# A nanobody against an NTF2 family protein, edit by edit

The starting design is a 117-residue nanobody that lays its CDR3 loop into a largely hydrophobic hollow of its target, a nuclear transport factor 2 (NTF2) family protein from Actinomycetes. All structures and outcomes here are predictions, not measurements, and real binding may differ.

Target sequence: MLTCYHQAMLDKSPDDLADLYAVDAVHEFPFTSPGFPPRYEGREAVRAGYRAAWGASPAQMLEVRKIATYETDDPEVIIAEHVVVGTVAAKPTEFAVPGLLILHVRNGLITRVRDYMDGLGVVGARE

Starting nanobody: QVQLQESGGGLVEAGGSLRLSCLGSGLISSNYYIGWFRQAPGKEREFVASILWGDGSTNYADSVKGRFTISRDNAKNTVYLQMSSLKPEDTAVYYCAGGGLLGPGVWGQGTQVTVSS

This is the structural model for those sequences.
Amino acid sequence: MLTCYHQAMLDKSPDDLADLYAVDAVHEFPFTSPGFPPRYEGREAVRAGYRAAWGASPAQMLEVRKIATYETDDPEVIIAEHVVVGTVAAKPTEFAVPGLLILHVRNGLITRVRDYMDGLGVVGARE
Amino acid sequence: QVQLQESGGGLVEAGGSLRLSCLGSGLISSNYYIGWFRQAPGKEREFVASILWGDGSTNYADSVKGRFTISRDNAKNTVYLQMSSLKPEDTAVYYCAGGGLLGPGVWGQGTQVTVSS
Repeated sequence: MLTCYHQAMLDKSPDDLADLYAVDAVHEFPFTSPGFPPRYEGREAVRAGYRAAWGASPAQMLEVRKIATYETDDPEVIIAEHVVVGTVAAKPTEFAVPGLLILHVRNGLITRVRDYMDGLGVVGARE
Repeated sequence: QVQLQESGGGLVEAGGSLRLSCLGSGLISSNYYIGWFRQAPGKEREFVASILWGDGSTNYADSVKGRFTISRDNAKNTVYLQMSSLKPEDTAVYYCAGGGLLGPGVWGQGTQVTVSS
């Protein structure tokens, strides 16, 4: 599951990402910033939301670095830490944006994601 | 979350010009990319242009370079797409979209552009 998730991020493929989700899955952003949606409800909302963001973004992902994976007392729930490494087009400096995912998986499909992304790391990537 | 509303679509003759507007309701972060996509009947939605809200840096699809210009007006909370030298193949529903560098993102409702020969 995580390998396919990270590959979809690396490829900026909203279709590959959304296909990992159950039809009624929920993707939440607990570190909500003003102007950003707090959640996507359903596989198709995930597909549309990432098509908008990854389509508009000039980021070129070089690596999704696995930092740690934690199993929990619930076999359906895992926690994964990562760093997204990439470039912004025509800029010489790489960005490195840490993140944490809490994934709920049932029958090989994601049912819920809590997506904790470092908003300050994203601002730094522009400079 | 920001809400995006497109306007300015219509019918225009080939070789003509049209300006689309994308009005944001709510706060737009300086690290927000806002862009335009288009979808012709039976085709997948494709990227047209984007602009970074904070510094105004732009990116264009090859098919529109030299003909389309994206800009923003921070005071009016608005992104514009100036389309020139329009061709029939530019006919599509044009969508405004926005999001962070790595996500998340949102769509507008779309505005129809029809270029007649």

Numbering is sequential along each chain, not an antibody scheme. Edited residues are always the nanobody's, and the residues they touch are the target's.

In CDR3, Leu102 reaches the target's Met61, Val84 and Val97, while Pro104 and Gly105 lie by its Tyr40. CDR1 meets the target's loop from Pro34 to Phe36, and framework Trp107 rests on the helix carrying its Ala48 and Ala52. This design is the first running best.

## CDR3 and the target's Phe36 loop

How does Tyr32Thr + Pro104Phe stack up against the running best? Tyr32 touches Phe36 and hydrogen-bonds to the Gly35 backbone, and Pro104 nestles among Phe29, Phe36, Pro37 and Tyr40. The variant is predicted to fall far behind, with no reliable pose. Threonine may be too short or phenylalanine too bulky.

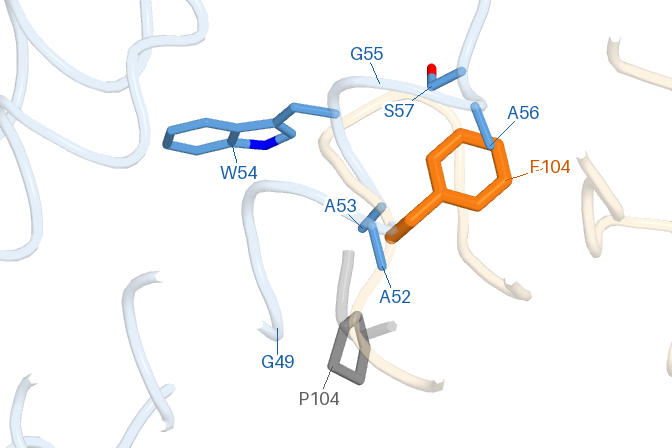
Pro104Phe overlaid on the earlier pose near target Ala52, Ala53 and Trp54, with the old side chain gray, the new one orange and target residues blue. In every panel, a dashed line is a polar contact in that particular model; only those that persist from model to model count as bonds in the text.

Leu27 rests on Pro34, and Val106 on Pro37. Is Leu27Met + Val106Met worth it? Not for binding, where no change is expected, so both edits are dropped. Met27 only grazes Pro34 and Gly35, while Met106 keeps Pro37 and adds Phe36. The small loss and gain may cancel.

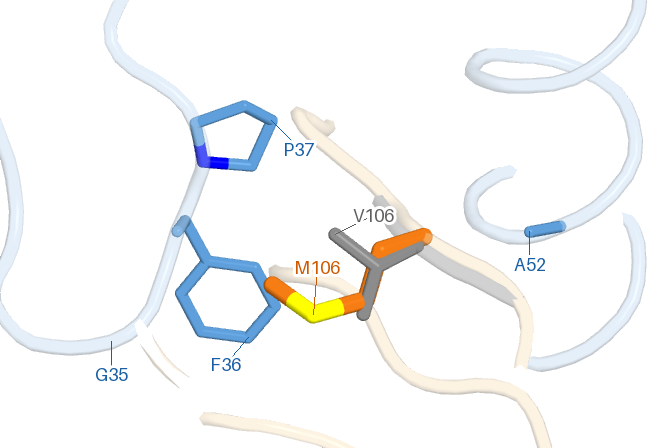
Val106Met beside target Gly35, Phe36 and Pro37.

What does Leu52Trp + Leu102Phe + Gly103Trp do to binding? Leu52 leans on Arg126, Leu102 fills the hydrophobic pocket, and Gly103 only brushes Tyr50, Ala53 and Met117. Predicted binding stays about as it is, and the starting design remains the running best.

Trp52 still meets Arg126, and Trp103 reaches Phe29, Ser33, Phe36 and Met117. Phe102 adds Val122 but lacks leucine's backbone hydrogen bond to Trp54. Leu101 also loses its bond to Ser57, and Pro104 shifts away from Phe36 and Pro37, so rearrangement may offset the extra packing.

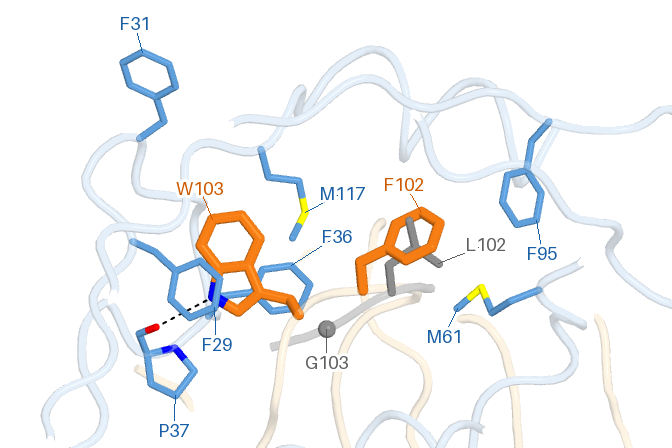
Leu102Phe and Gly103Trp among target Phe29, Phe36, Met61, Phe95 and Met117.

## The pocket and the backbone by Tyr40

Leu102 sits against Met61, Val84, Phe95, Val97 and Met117, and Gly105 makes a backbone hydrogen bond to Tyr40. Where does Leu102Phe + Gly105Lys stand? Far behind in predicted binding, with no convincing complex. Phe102 was accommodated in the previous design, which casts suspicion on lysine crowding the space by Tyr40.

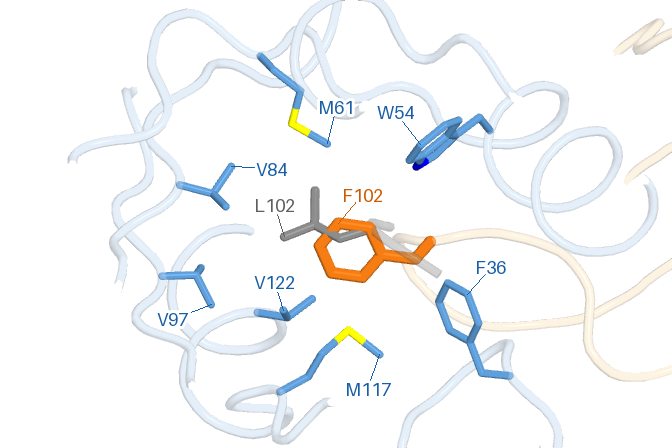
Leu102Phe with target Trp54, Met61, Val84, Val97 and Met117.

Is Tyr32Lys + Ala97Phe + Gly105Asp a good trade? It replaces the ring on Phe36, a small side chain against Ala52 and the glycine at Tyr40. Probably not: binding is predicted to fall sharply, and the pose becomes uncertain. New charge or new bulk could each be responsible.

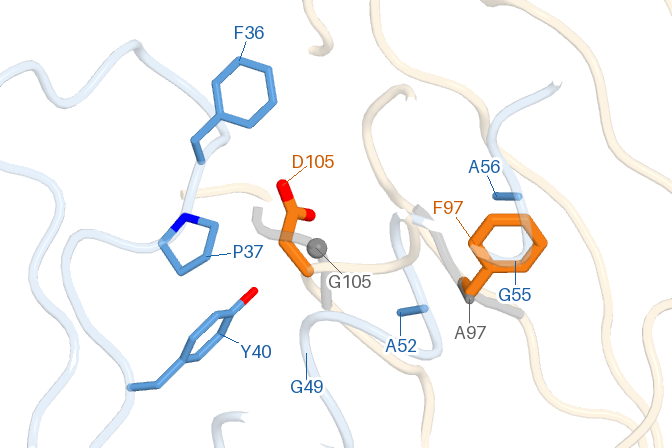
Gly105Asp and Ala97Phe overlaid on the earlier pose near target Tyr40, Gly49 and Ala52.

Tyr32 lies against Gly35 and Phe36, while Gly103 makes little contact. How does Tyr32Trp + Gly103Val change binding? It boosts predicted binding, and both edits go into the new running best.

Trp32 stays on Phe36 without the hydrogen bond to Gly35, and Val103 packs against Phe36 and Met117. Nearby, Leu101 trades its backbone bond to Ser57 for one to Trp54. Better coverage of hydrophobic surface is a plausible reason, though neither edit can be credited alone.

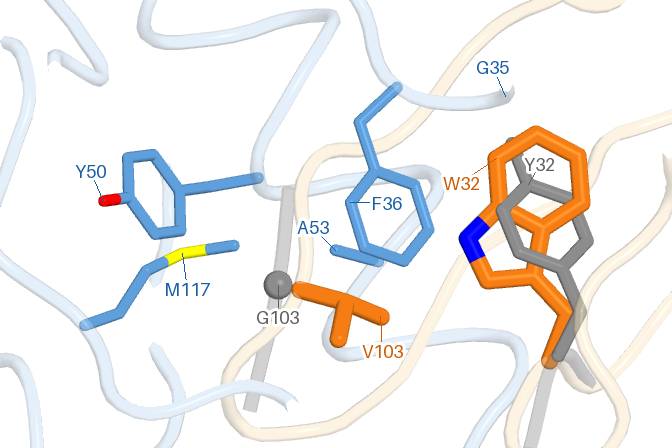
Gly103Val and Tyr32Trp around target Gly35, Phe36 and Met117.

## CDR3 along the target's helix

How does Gly99Ser + Leu102Phe + Gly105Asp compare with the running best? Gly99 skims Ala53 and Ala56, Leu102 now touches Val84, Val97 and Val122, and Gly105 holds Tyr40. The prediction puts it far behind, without a dependable pose. The loop may need its glycines to bend or to fit.

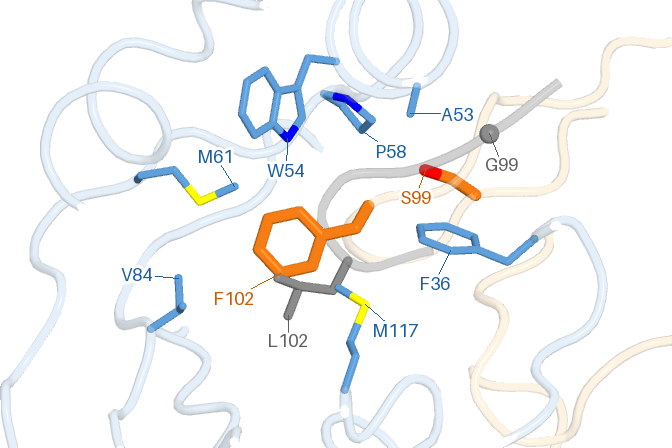
Leu102Phe and Gly99Ser near target Ala53, Trp54, Met61 and Val84.

Leu101 touches Lys12, Ala59, Met61 and Phe95, besides its bond to Trp54, and Gly105 still meets Tyr40. Is Leu101Phe + Gly105Tyr worth making? Probably not, as a large loss of binding is predicted and no clear pose emerges. Lysine, aspartate and tyrosine at 105 have all accompanied this result, suggesting a lack of room, although none was tried alone.

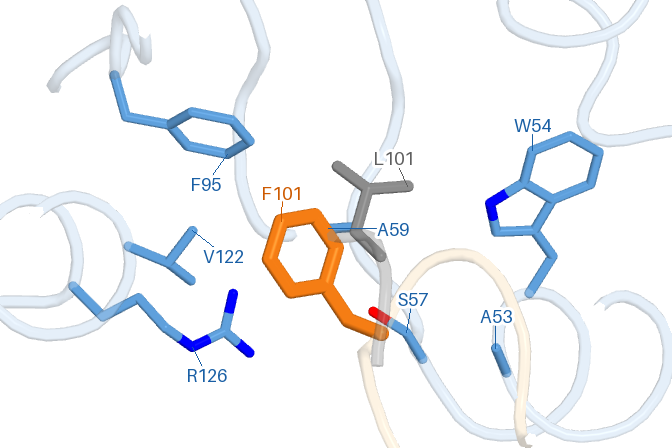
Leu101Phe overlaid on the earlier pose near target Trp54, Ser57, Ala59 and Phe95.

What happens with Tyr33Phe + Gly99Trp + Val103Met? Tyr33 covers Ala56, Ser57 and Pro58, Gly99 lies close to the helix, and Val103 touches Phe36 and Met117. Predicted binding erodes badly, leaving no trustworthy pose. Tryptophan at 99 is the most drastic change and a likely source of crowding.

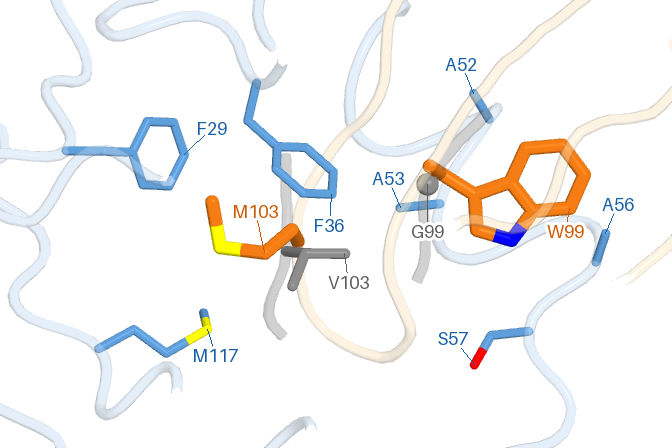
Val103Met and Gly99Trp near target Phe36, Ala53, Ala56 and Met117.

## Around the target's Ser57 and Arg126

Tyr33 rests on the stretch from Ala56 to Pro58, Leu101 lies by Ala59, Met61 and Phe95, and Val103 sits on Phe36 and Met117. How does Tyr33His + Leu101Asp + Val103Trp stack up? It is predicted to come out ahead, and all three edits carry forward into the running best.

His33 keeps tyrosine's packing and adds a hydrogen bond to Arg126. Asp101 forms a salt bridge with that arginine and a hydrogen bond to Ser57, retaining the backbone bond to Trp54. Trp103 spreads across Phe29, Thr32, Ser33, Phe36, Met117 and Gly119, and hydrogen-bonds to the Pro37 backbone. Trp103 appeared earlier without a net gain, so the benefit may come from the polar pairing with Arg126 or from the combination.

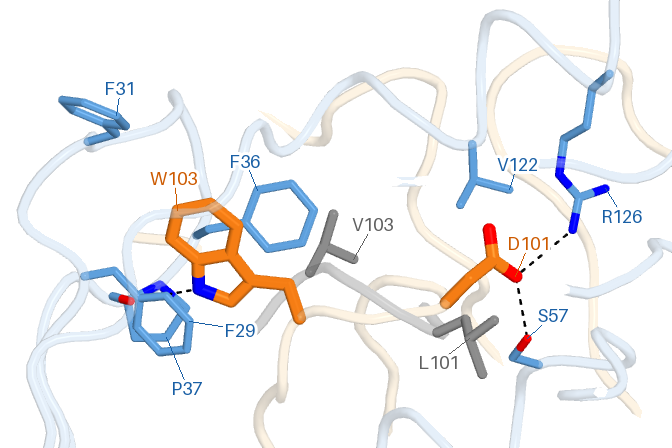
Leu101Asp and Val103Trp with target Phe29, Phe36, Pro37, Ser57 and Arg126.

Is Trp32Tyr + His33Tyr + Leu102Phe worth it? Trp32 covers Gly35 and Phe36, His33 bonds to Arg126, and Leu102 occupies the pocket. Probably not: binding is predicted to fall.

The pose survives, and Phe102 even adds Phe95. But Tyr32 loses Gly35, Tyr33 lacks the bond to Arg126, and the nanobody's Asn31 no longer bonds to the Gly119 backbone. These losses may outweigh the fuller pocket.

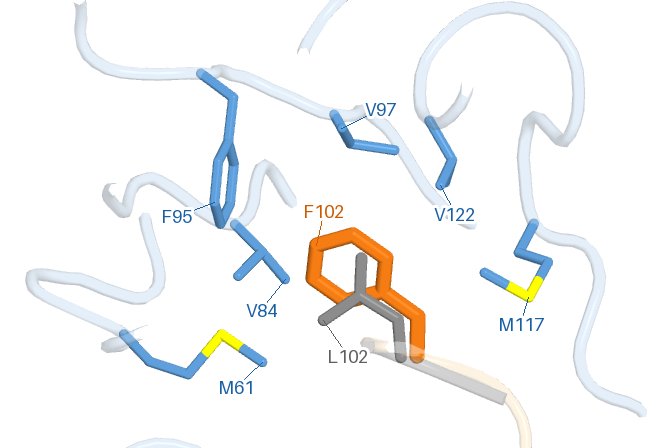
Leu102Phe among target Met61, Val84, Phe95, Val97, Met117 and Val122.

## The bends of CDR3 and the neighboring loops

Leu27 touches Pro34, and Gly100 grazes Phe36, Ala53 and Ser57. Pro104 now fits among Phe29, Tyr40, Gly49 and Tyr50, with a backbone bond to Tyr40. What does Leu27Asn + Gly100His + Pro104Thr do? It greatly weakens predicted binding and leaves the pose unresolved. Replacing both a glycine and a proline may reshape CDR3.

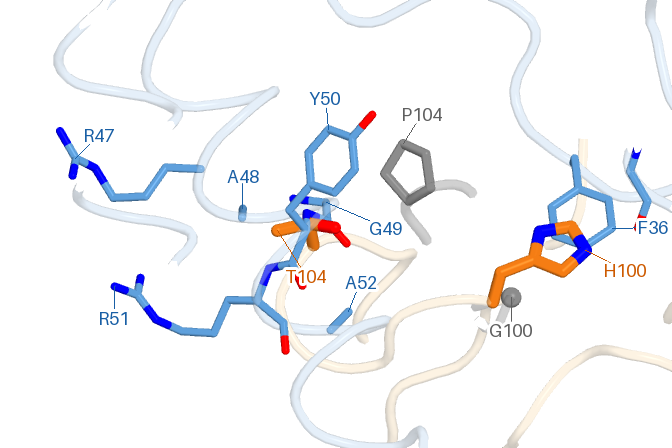
Pro104Thr and Gly100His overlaid on the earlier pose near target Phe36, Gly49 and Tyr50.

How does Asn31Leu + Ser50Asn + Gly99Asp measure up? Asn31 and Ser50 hydrogen-bond to the backbones of Gly119 and Ala56 respectively, and Gly99 brushes Phe36 and Ala53. The variant is expected to trail far behind, with no settled pose. Leucine's side chain cannot hydrogen-bond, and aspartate puts charge beside nonpolar surface, so either could contribute.

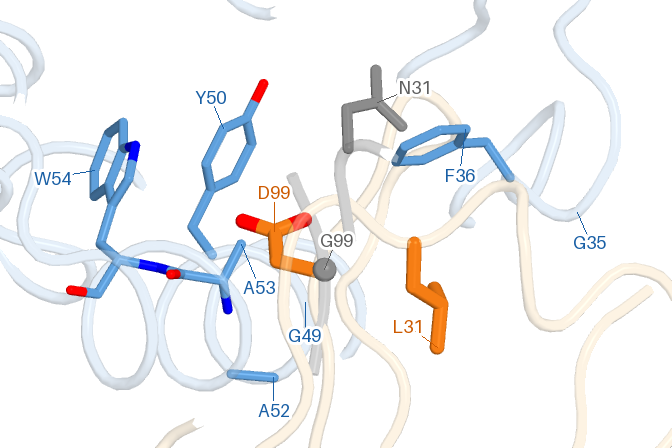
Asn31Leu and Gly99Asp overlaid on the earlier pose near target Gly35, Phe36 and Ala53.

Ser29 bonds to the Pro34 backbone, Asp101 pairs with Arg126 and Ser57, and Pro104 sits by Tyr40. Does Ser29Arg + Asp101Gly + Pro104Gly pay off? Probably not: a steep drop in binding is predicted, with no credible pose. The glycines remove the salt-bridging side chain and the proline ring, and probably loosen the loop.

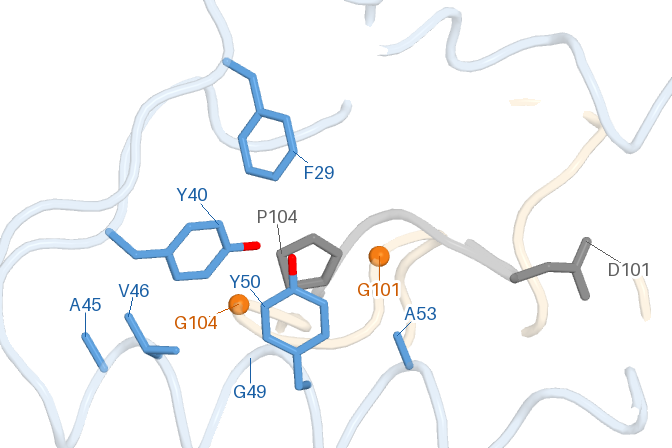
Asp101Gly and Pro104Gly overlaid on the earlier pose near target Phe29, Tyr40 and Tyr50.

How does Asp101Gly + Leu102Pro affect binding? Asp101 supplies the salt bridge, and Leu102 touches Met61, Val84, Val97, Met117 and Val122. Predicted binding collapses, and the nanobody cannot be placed with confidence. The charge pair is no longer possible, and proline probably reaches less deeply while constraining the backbone.

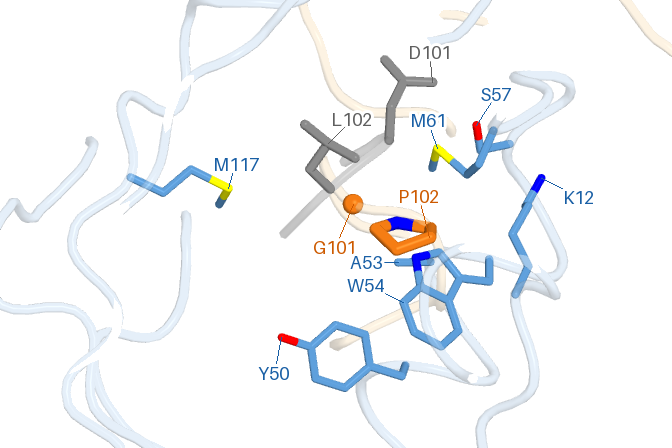
Leu102Pro and Asp101Gly overlaid on the earlier pose near target Trp54, Ser57, Met61 and Met117.

Gly100 makes only glancing contact with Phe36, Ala53 and Ser57, while Val106 rests on Pro37. Where does Gly100Tyr + Val106Phe land? Far behind the running best in the prediction, without a reliable pose. Position 106 accepted methionine earlier and both substitutions at 100 accompany large losses, so tyrosine is the likelier cause.

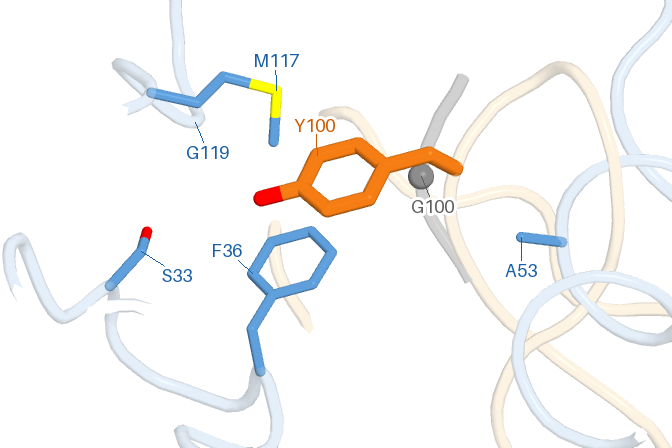
Gly100Tyr overlaid on the earlier pose near target Phe36, Ala53 and Met117.

Is there a case for Ser29Arg + Ser30Glu + Pro104Gly? Ser29 bonds to Pro34, Ser30 has no lasting contact, and Pro104 packs by Phe29 and Tyr40. Probably not, since binding is predicted to fall a long way and the pose is again uncertain. Asp101 is intact here, so keeping it is not enough. The missing proline is a suspect, but so is Arg29.

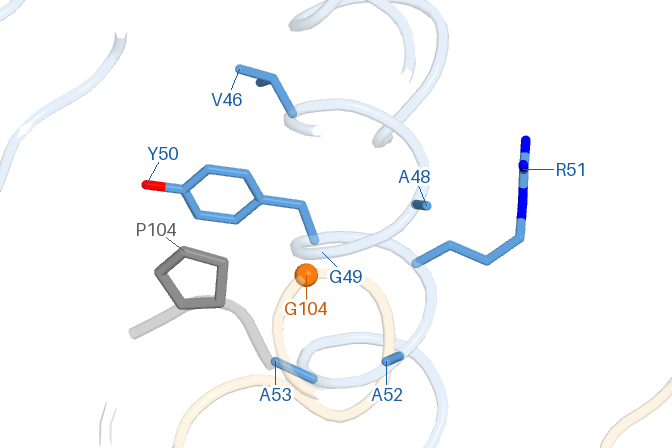
Pro104Gly overlaid on the earlier pose near target Gly49, Tyr50 and Ala53.

## The rings at 33 and 103

His33 bonds to Arg126, and Trp103 spans the surface from Phe29 to Met117. What does His33Val + Trp103Ile do to binding? It sharply erodes predicted binding, with no convincing pose. Neither new side chain can hydrogen-bond, and both cover less surface. Valine was acceptable at 103 earlier, so the trouble may lie at 33 or in shrinking both together.

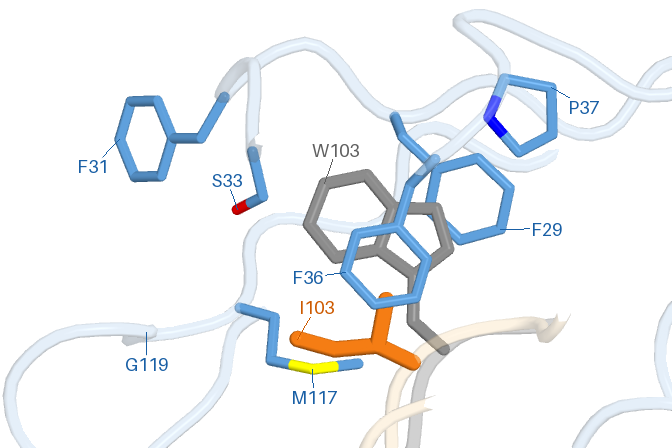
Trp103Ile among target Phe29, Phe36, Pro37, Met117 and Gly119.

## The whole interface

The best design overall carries Tyr32Trp + Tyr33His + Leu101Asp + Gly103Trp relative to the start. It is predicted to bind far better, with a confidently modelled interface.

Final nanobody: QVQLQESGGGLVEAGGSLRLSCLGSGLISSNWHIGWFRQAPGKEREFVASILWGDGSTNYADSVKGRFTISRDNAKNTVYLQMSSLKPEDTAVYYCAGGGDLWPGVWGQGTQVTVSS

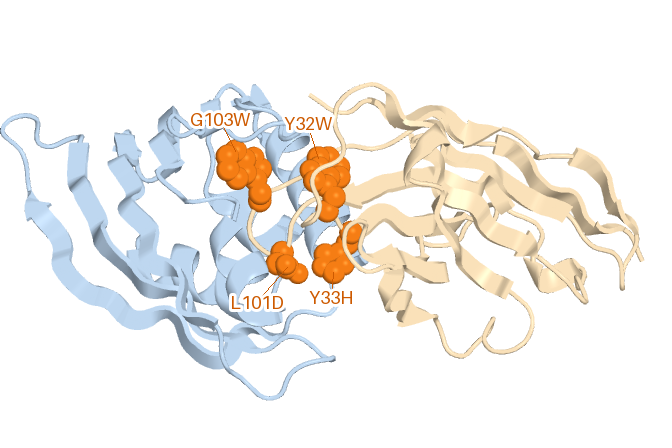
The final complex, with the target pale blue, the nanobody pale orange and side chains that differ from the start shown as orange spheres.

The predictions favor a CDR3 that combines hydrophobic packing with a well-placed charge. Leucine at 102 suits the pocket lined by the target's Met61, Val84 and Val97, and phenylalanine there brings no evident benefit. Tryptophan at 103 covers the target's Phe29, Phe36 and Met117, while aspartate at 101 and histidine at 33 share its Arg126. A large aromatic at 32 suits the target's Gly35 and Phe36.

They also favor keeping the nanobody's Gly99, Gly100, Pro104 and Gly105, which probably let the loop fit along the helix and bond to the target's Tyr40. Every design that replaces one loses heavily in predicted binding, though always alongside other edits. Avoid adding bulk or charge at those glycines, removing the proline, or stripping the side chains that reach the target's Arg126.